# A helical minibinder against a phasin domain

The binder covers a helical, largely nonpolar surface of a phasin domain-containing protein from Gammaproteobacteria, where leucines and other hydrophobic side chains lie among threonines and glutamines. All structures and binding outcomes here are computed, not measured.

Target sequence: MTNPAFDFNAIIESSKKAFEPALKFNALAVQGFERVARQQYAFAGELLEIAIKQMQLPSQAKDVNDLTAKQIELTTQLVEKTTQRSQDMIKLATEQQAELTKWYDQAAADYAAAAKKAA

Starting binder sequence: MTKTEYMKLVVRPAASVAEKKLKGSEEALKFFESAFEEYARLAFPDNPEEAIELYKEELEKLRSR

Predicted starting complex, target first:
Amino acid sequence: MTNPAFDFNAIIESSKKAFEPALKFNALAVQGFERVARQQYAFAGELLEIAIKQMQLPSQAKDVNDLTAKQIELTTQLVEKTTQRSQDMIKLATEQQAELTKWYDQAAADYAAAAKKAA
Amino acid sequence: MTKTEYMKLVVRPAASVAEKKLKGSEEALKFFESAFEEYARLAFPDNPEEAIELYKEELEKLRSR
């Protein structure tokens, strides 16, 4: 028979509830790092692809006019990919801010509820 | 074609396109400058600093018109 003053199931459940906000915060932080890192590596790959195409242009172009036109096309792709990258980073930052706000609001509400119960 | 002539053929269009497409946003121009620096290290591994400097010079020239 468990002693009511030392209800181990209640202690375990309270401990899980106390640690949940910290565990959720850590998961959000890891997810944020992962999202940024994955985007950076994908962007680096896109830059490398364009650089390789640029290096191939002198051997593939028919003449200087053709080379110039194709170089402008690659440069336009570089600007477009960079602009998309900037927009994706802003979106990522906005989504992470929203997730952190939700986490904070929930943690604060849980703390307030617990404080009322204890009073 | 000399190495410098090829570099100009790559860099001057980059500055021109950036100025034309991004001139309404200083933040976008700064972001592209950082991306171009990264690109230059891939595209001109022997002397990326020359490419970066040329890009900045060309962009400033275009923006001061």
């Amino acid at each position: 028979m468990t002693n009511p003053a030392f209800d181990f199931n209640a202690i375990i459940e309270s401990s899980k509830k106390a640690f949940e906000p910290a565990l959720k915060f850590n998961a959000l932080a890891v997810q944020g790092f992962e999202r940024v890192a994955r985007q950076q590596y994908a962007f680096a790959g896109e830059l490398l692809e364009i650089a390789i195409k640029q290096m191939q242009l002198p051997s593939q172009a028919k003449d200087v006019n053709d080379l110039t036109a194709k170089q402008i096309e690659l440069t336009t792709q570089l600007v477009e990919k960079t602009t998309q990258r900037s927009q994706d980073m802003i979106k990522l930052a906005t989504e992470q801010q929203a997730e952190l706000t939700k986490w904070y609001d929930q943690a604060a509400a849980d703390y307030a509820a617990a404080a009322k119960k204890a009073a | 074609m000399t190495k410098t002539e090829y570099m100009k053929l790559v860099v001057r269009p980059a500055a021109s396109v950036a100025e034309k497409k991004l001139k309404g946003s200083e933040e976008a121009l700064k972001f592209f400058e950082s991306a171009f620096e990264e690109y230059a290290r891939l595209a001109f591994p022997d002397n990326p600093e020359e490419a970066i400097e040329l890009y900045k010079e060309e962009l400033e020239k275009l923006r001061s018109r």

The binder has 65 residues. Its first helix runs from Tyr6, against target Gln54 and Pro58, to Leu22, against target Val79. Its second runs from Phe31, beside target Arg85, to Leu42, on target Leu47. Mutations are always in the binder, and each mutant is made from and compared with the best design so far.

## The second helix around target Leu47 and Gln54

Phe36Trp+Tyr39Gln is predicted to impair binding severely. Binder Tyr39 originally lies among target Leu47, Ile50, Ala51 and Leu78 and hydrogen-bonds to target Gln54, while Phe36 only grazes that Leu78. The mutant cannot be placed reliably. Glutamine may cover this patch poorly, but the bulkier tryptophan could also contribute.

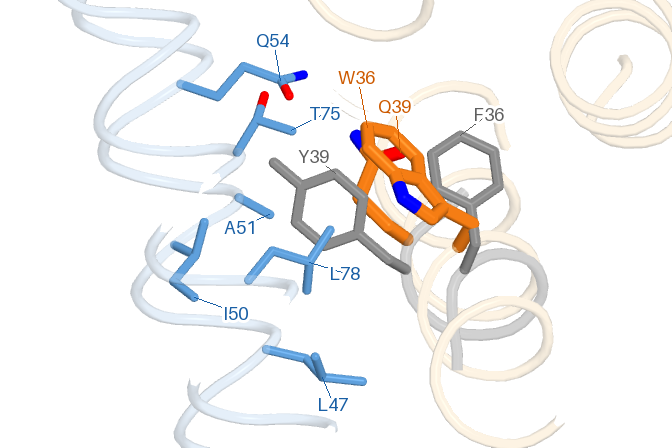
Phe36Trp+Tyr39Gln overlaid on the earlier pose, with old side chains gray, new ones orange and target residues, including Gln54 and Leu78, blue. These views use one predicted model apiece and draw its polar contacts as dashes; some don't hold up in repeat predictions, and the text doesn't count them.

Ala18Val+Phe31Tyr+Tyr39Ile also sends computed binding far down. It enlarges a residue near target Val79, adds a hydroxyl beside target Arg85 and removes the ring at 39. No dependable pose emerges to separate these effects.

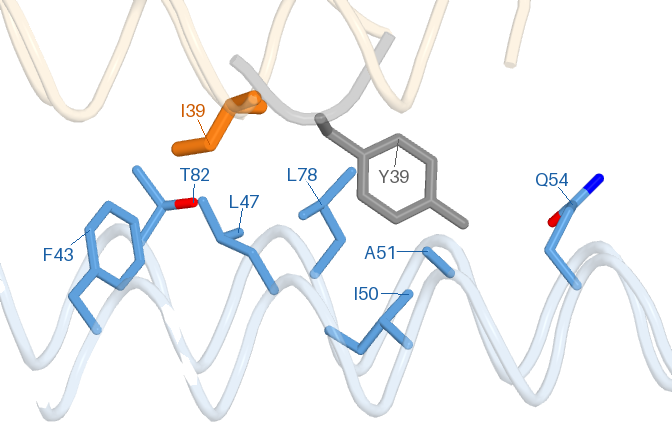
Tyr39Ile with target Leu47, Ile50, Gln54 and Leu78.

Tyr39His+Leu42Ile+Ala43Lys underperforms badly in silico, leaving its placement uncertain. Binder Leu42 originally rests on target Leu47 and Leu48, and Ala43 skims target Ala51, Gln54 and Met55. A polar ring and a charge may be unwelcome in this mostly hydrophobic area.

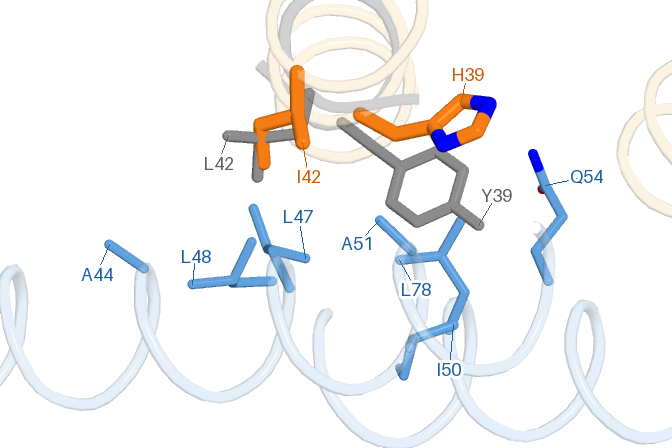
Tyr39His+Leu42Ile overlaid on the earlier pose, with target Leu47, Leu48 and Gln54.

Glu38Val alone lowers computed binding sharply. The glutamate lies against target Leu47, whereas the mutant has no trustworthy pose. Valine is shorter and less favorable in helices, which might outweigh its hydrophobic match to leucine.

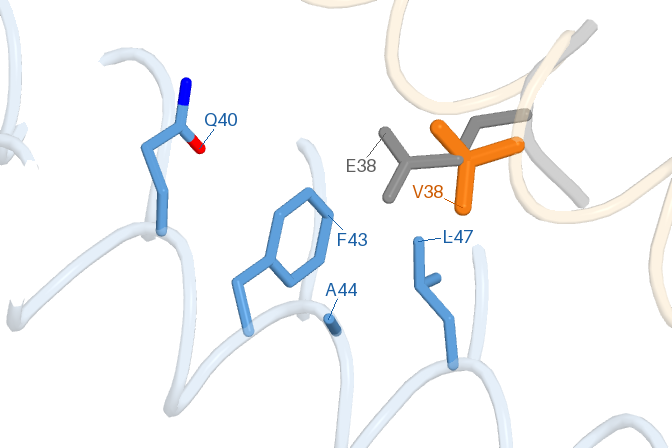
Glu38Val with target Gln40, Phe43, Ala44 and Leu47.

Met1Gln+Phe32Tyr+Tyr39Phe is predicted to impair binding greatly. Binder Phe32 starts against target Leu78, Val79 and Thr82, where an added hydroxyl may be hard to accommodate. Position 39 loses its hydrogen-bonding group and the terminus changes too, so without a reliable complex the cause stays open.

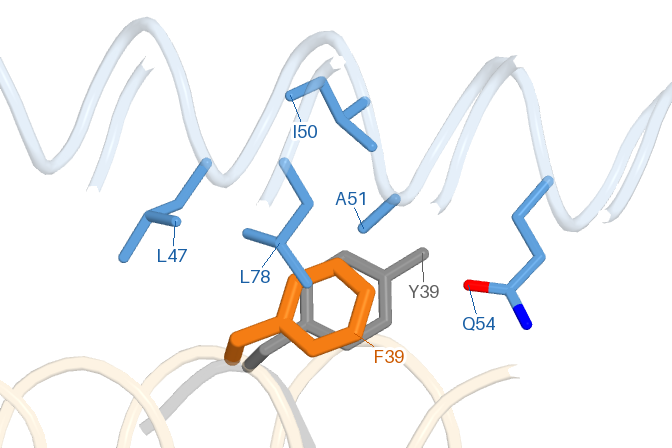
Tyr39Phe with target Leu47, Ile50, Ala51, Gln54 and Leu78.

## The binder's amino-terminal end

With Tyr6Trp, computed binding goes down. The tyrosine touches target Gln54 and Pro58 and hydrogen-bonds to that glutamine's backbone. Tryptophan probably cannot reproduce this geometry, although the mutant's pose is too uncertain to tell.

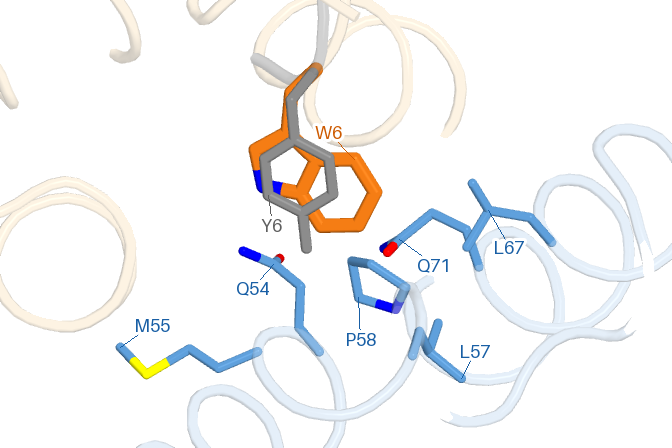
Tyr6Trp with target Gln54, Pro58 and Gln71.

Met1Trp underperforms by a wide margin in silico and has no well-defined placement. The methionine sits in a loop and only brushes target Leu67, so its contacts do not explain the loss.

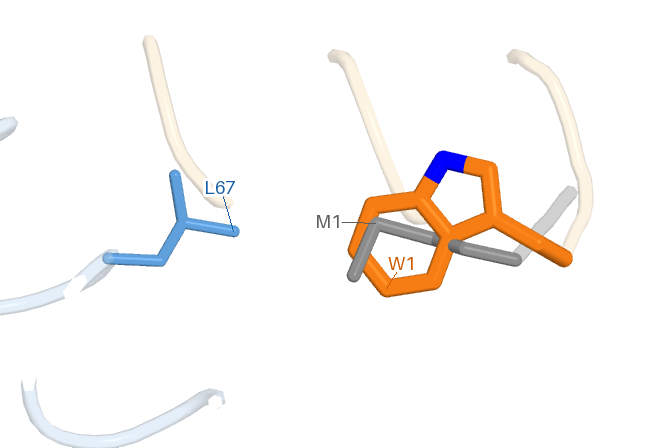
Met1Trp overlaid on the earlier pose, with target Leu67.

## The second helix from target Arg85 to Ala51

Ala35Val+Glu38Ile+Lys56Arg drives computed binding steeply down, so the starting design remains the best so far. Binder Ala35 contacts target Phe43 and Thr82, while binder Lys56 has no persistent target partner. The mutant yields no credible pose. Its branched residue at 38 recalls Glu38Val, making that mutation a suspect, though an unproven one.

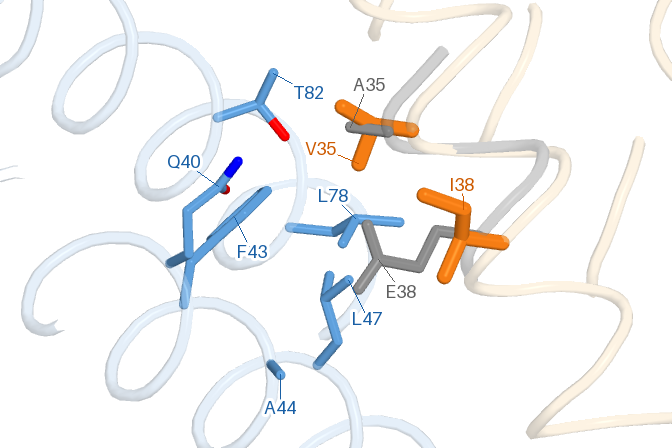
Ala35Val+Glu38Ile with target Phe43, Leu47 and Thr82.

Phe31Glu is predicted to improve binding greatly and is carried forward. The phenylalanine lies against target Thr82, Arg85 and Ser86; glutamate gives up that packing for a hydrogen bond to the serine. This polar, positively charged edge plausibly suits a carboxylate better than an aromatic ring.

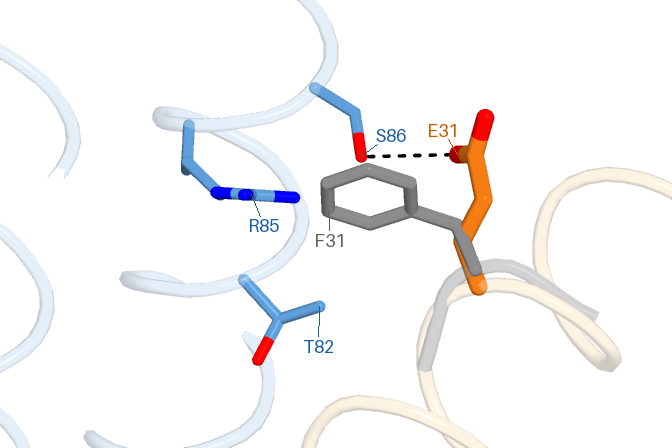
Phe31Glu with target Thr82, Arg85 and Ser86.

Tyr39Phe+Ala43Val outperforms that design in silico, and both mutations are kept. Phe39 trades the hydrogen bond to target Gln54 for packing against it and target Leu47, retaining target Ile50, Ala51 and Leu78. Val43 sits against target Ala51 and Gln54, where alanine makes little contact. Elsewhere, binder Leu42 reaches target Ala51, and binder Glu31 exchanges its bond to target Ser86 for a salt bridge with target Arg85. Fuller packing may explain the gain, but neither mutation can take sole credit.

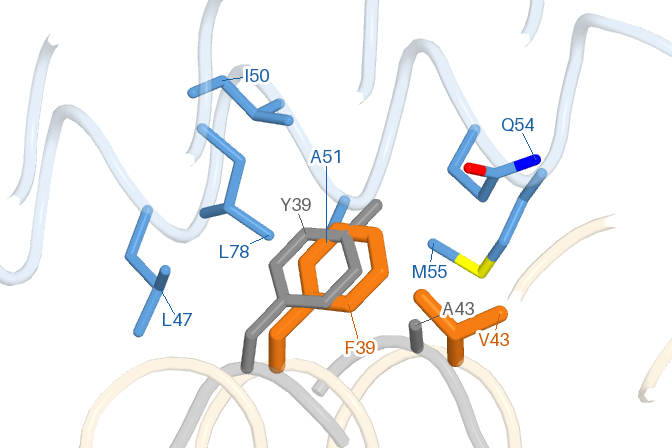
Tyr39Phe+Ala43Val with target Leu47, Ala51, Gln54 and Leu78.

Computed binding falls with Phe39Leu. Leucine still meets target Leu47, Ile50 and Ala51 but loses target Gln54 and Leu78, suggesting that the ring is needed to span the patch. Binder Ala35 and Leu42 also lose contacts, although binder Val43 gains target Met55.

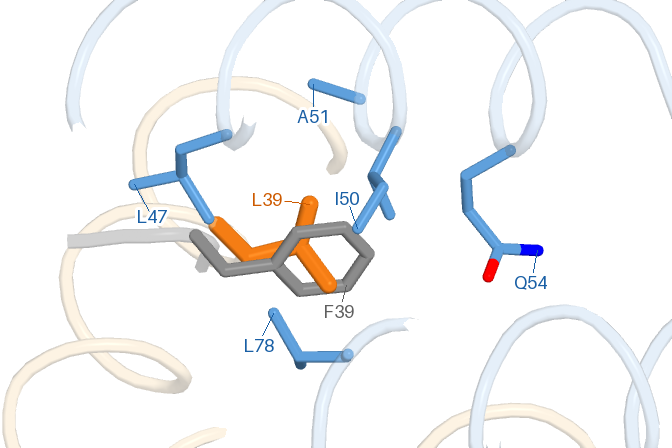
Phe39Leu with target Leu47, Ile50, Ala51, Gln54 and Leu78.

Val43Gln is predicted to impair binding strongly. Glutamine keeps target Gln54 but shifts from target Ala51 to Met55, and binder Leu42 moves from that alanine to target Leu48. Losing the compact, nonpolar cover over the alanine is a likely cost.

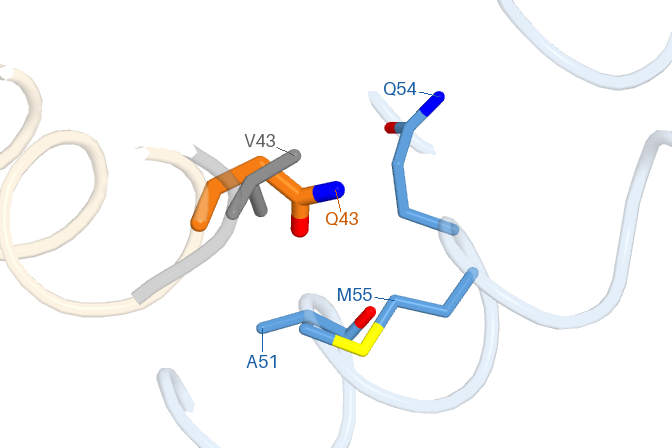
Val43Gln with target Ala51, Gln54 and Met55.

Met1Ala+Glu31Lys+Glu38Asp underperforms heavily in silico and gives no reliable complex. Lysine cannot keep the salt bridge to target Arg85 and may repel it. Aspartate also shortens the side chain lying on target Leu47, so the charge reversal need not be the whole cause.

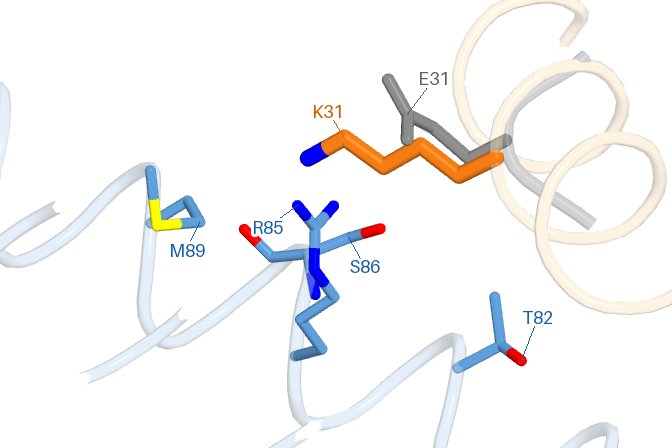
Glu31Lys overlaid on the earlier pose, with target Arg85 and Ser86.

With Ala18Glu+Val43Thr, computed binding drops sharply and the pose becomes uncertain. Threonine resembles valine in shape but would bring a hydroxyl toward target Ala51. Binder Ala18 has no lasting target contact, though a charge there might disturb the binder's own packing.

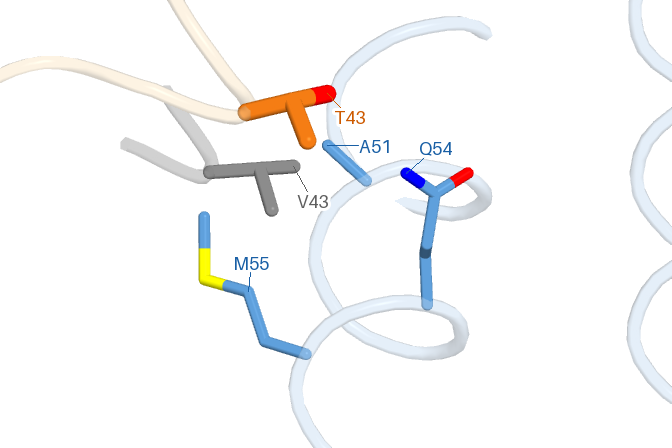
Val43Thr with target Ala51, Gln54 and Met55.

## The target helix around Val79 and Thr82

Phe32Leu+Ala35Asp is predicted to impair binding substantially. Leu32 keeps target Thr82 but loses target Leu78 and Val79. Asp35 hydrogen-bonds to that threonine and forms a salt bridge with target Arg85, while binder Glu31 loses its own. The new polar contacts apparently fail to offset the lost packing and the cost of a charge beside target Phe43.

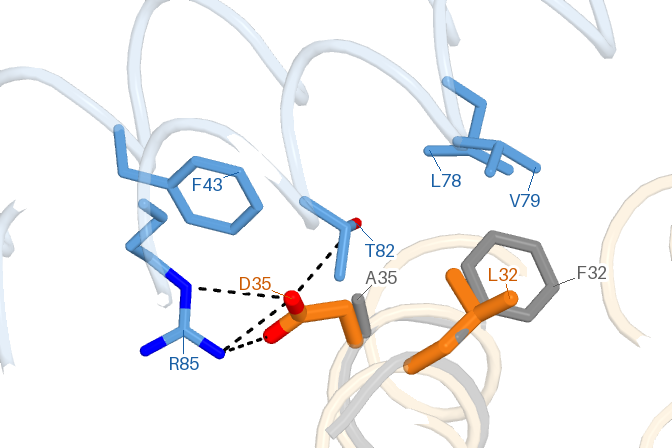
Phe32Leu+Ala35Asp with target Phe43, Leu78, Val79, Thr82 and Arg85.

Pro13Thr+Ala28Met+Ala35Val raises computed binding and becomes the best design so far. Thr13 keeps proline's contact with target Gln71 and adds target Ile72 and Thr75. Met28 reaches target Thr82, Thr83 and Ser86, where alanine has no stable contact, and Val35 adds target Leu78 to Phe43 and Thr82. Binder Met1, Val10 and Lys21 also gain contacts. Broader coverage and removal of a helical proline could both help, but their shares are unknown.

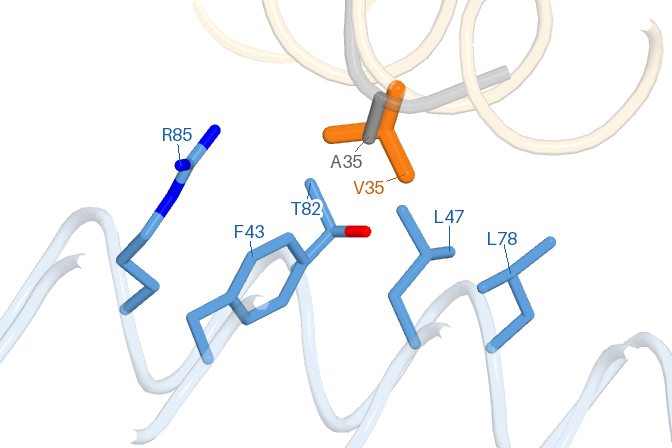
Ala35Val with target Phe43, Leu78 and Thr82.

Met28Leu leaves computed binding essentially unchanged, and methionine stays. Leucine touches target Thr83 but loses target Thr82 and Ser86, suggesting that methionine's extra reach contributes little.

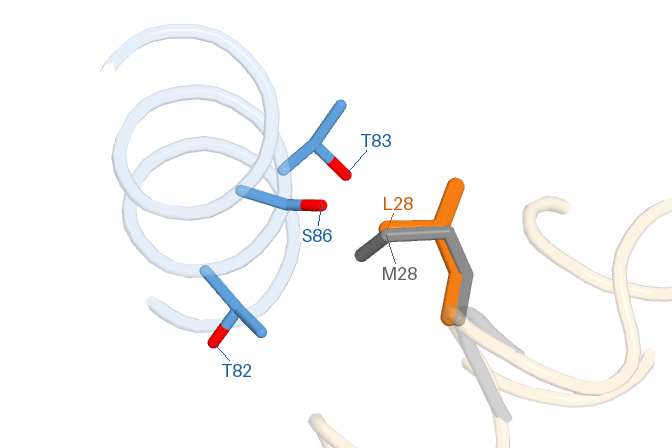
Met28Leu with target Thr82, Thr83 and Ser86.

Lys21Ile+Phe32Ser underperforms in silico and is not kept. Ile21 retains target Val79 but loses target Thr76. Ser32 gives up target Leu78 and Val79 and scarcely reaches target Thr82. A new salt bridge from binder Glu38 to target Arg85 seems insufficient to replace that packing.

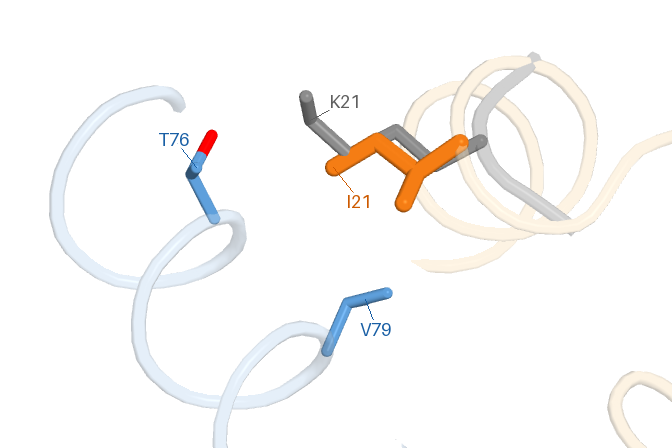
Lys21Ile with target Thr76 and Val79.

## The whole interface

The best design overall carries Pro13Thr+Ala28Met+Phe31Glu+Ala35Val+Tyr39Phe+Ala43Val. Its predicted binding is far better than that of the starting design, and its interface is modelled with confidence.

Final binder sequence: MTKTEYMKLVVRTAASVAEKKLKGSEEMLKEFESVFEEFARLVFPDNPEEAIELYKEELEKLRSR

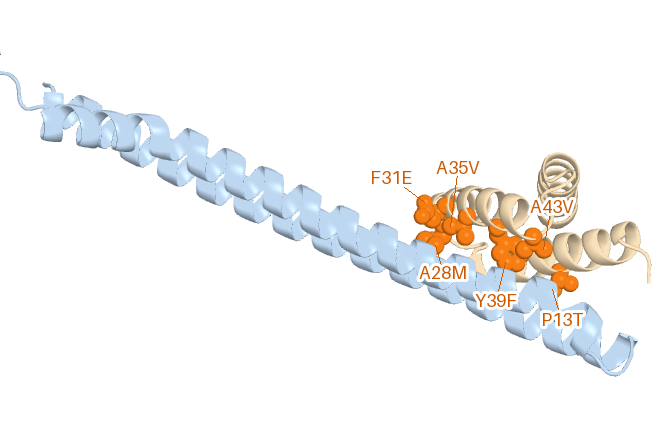
The final complex, with the target pale blue, the binder pale orange and side chains that differ from the start as orange spheres.

The predictions favor a hydrophobic center on the binder's second helix: Phe39 spanning target Leu47, Gln54 and Leu78, and Phe32 covering target Leu78 and Val79, although position 32 is never changed alone. Compact nonpolar residues flank them, with Val43 over target Ala51 and Val35 beside target Phe43. At the polar edge, the clearest preference is for Glu31 near target Arg85, while position 28 accepts methionine or leucine. On the first helix, the favored design keeps Tyr6 hydrogen-bonded to target Gln54 and lays Thr13, Val17 and Lys21 along the target from Gln71 to Val79.

The predictions argue against leucine at binder position 39, glutamine at 43, valine at 38 and tryptophan at 1 or 6. With less certainty, because other mutations accompany them, they also disfavor a smaller residue at 32, a positive charge at 31 and a negative charge at 35.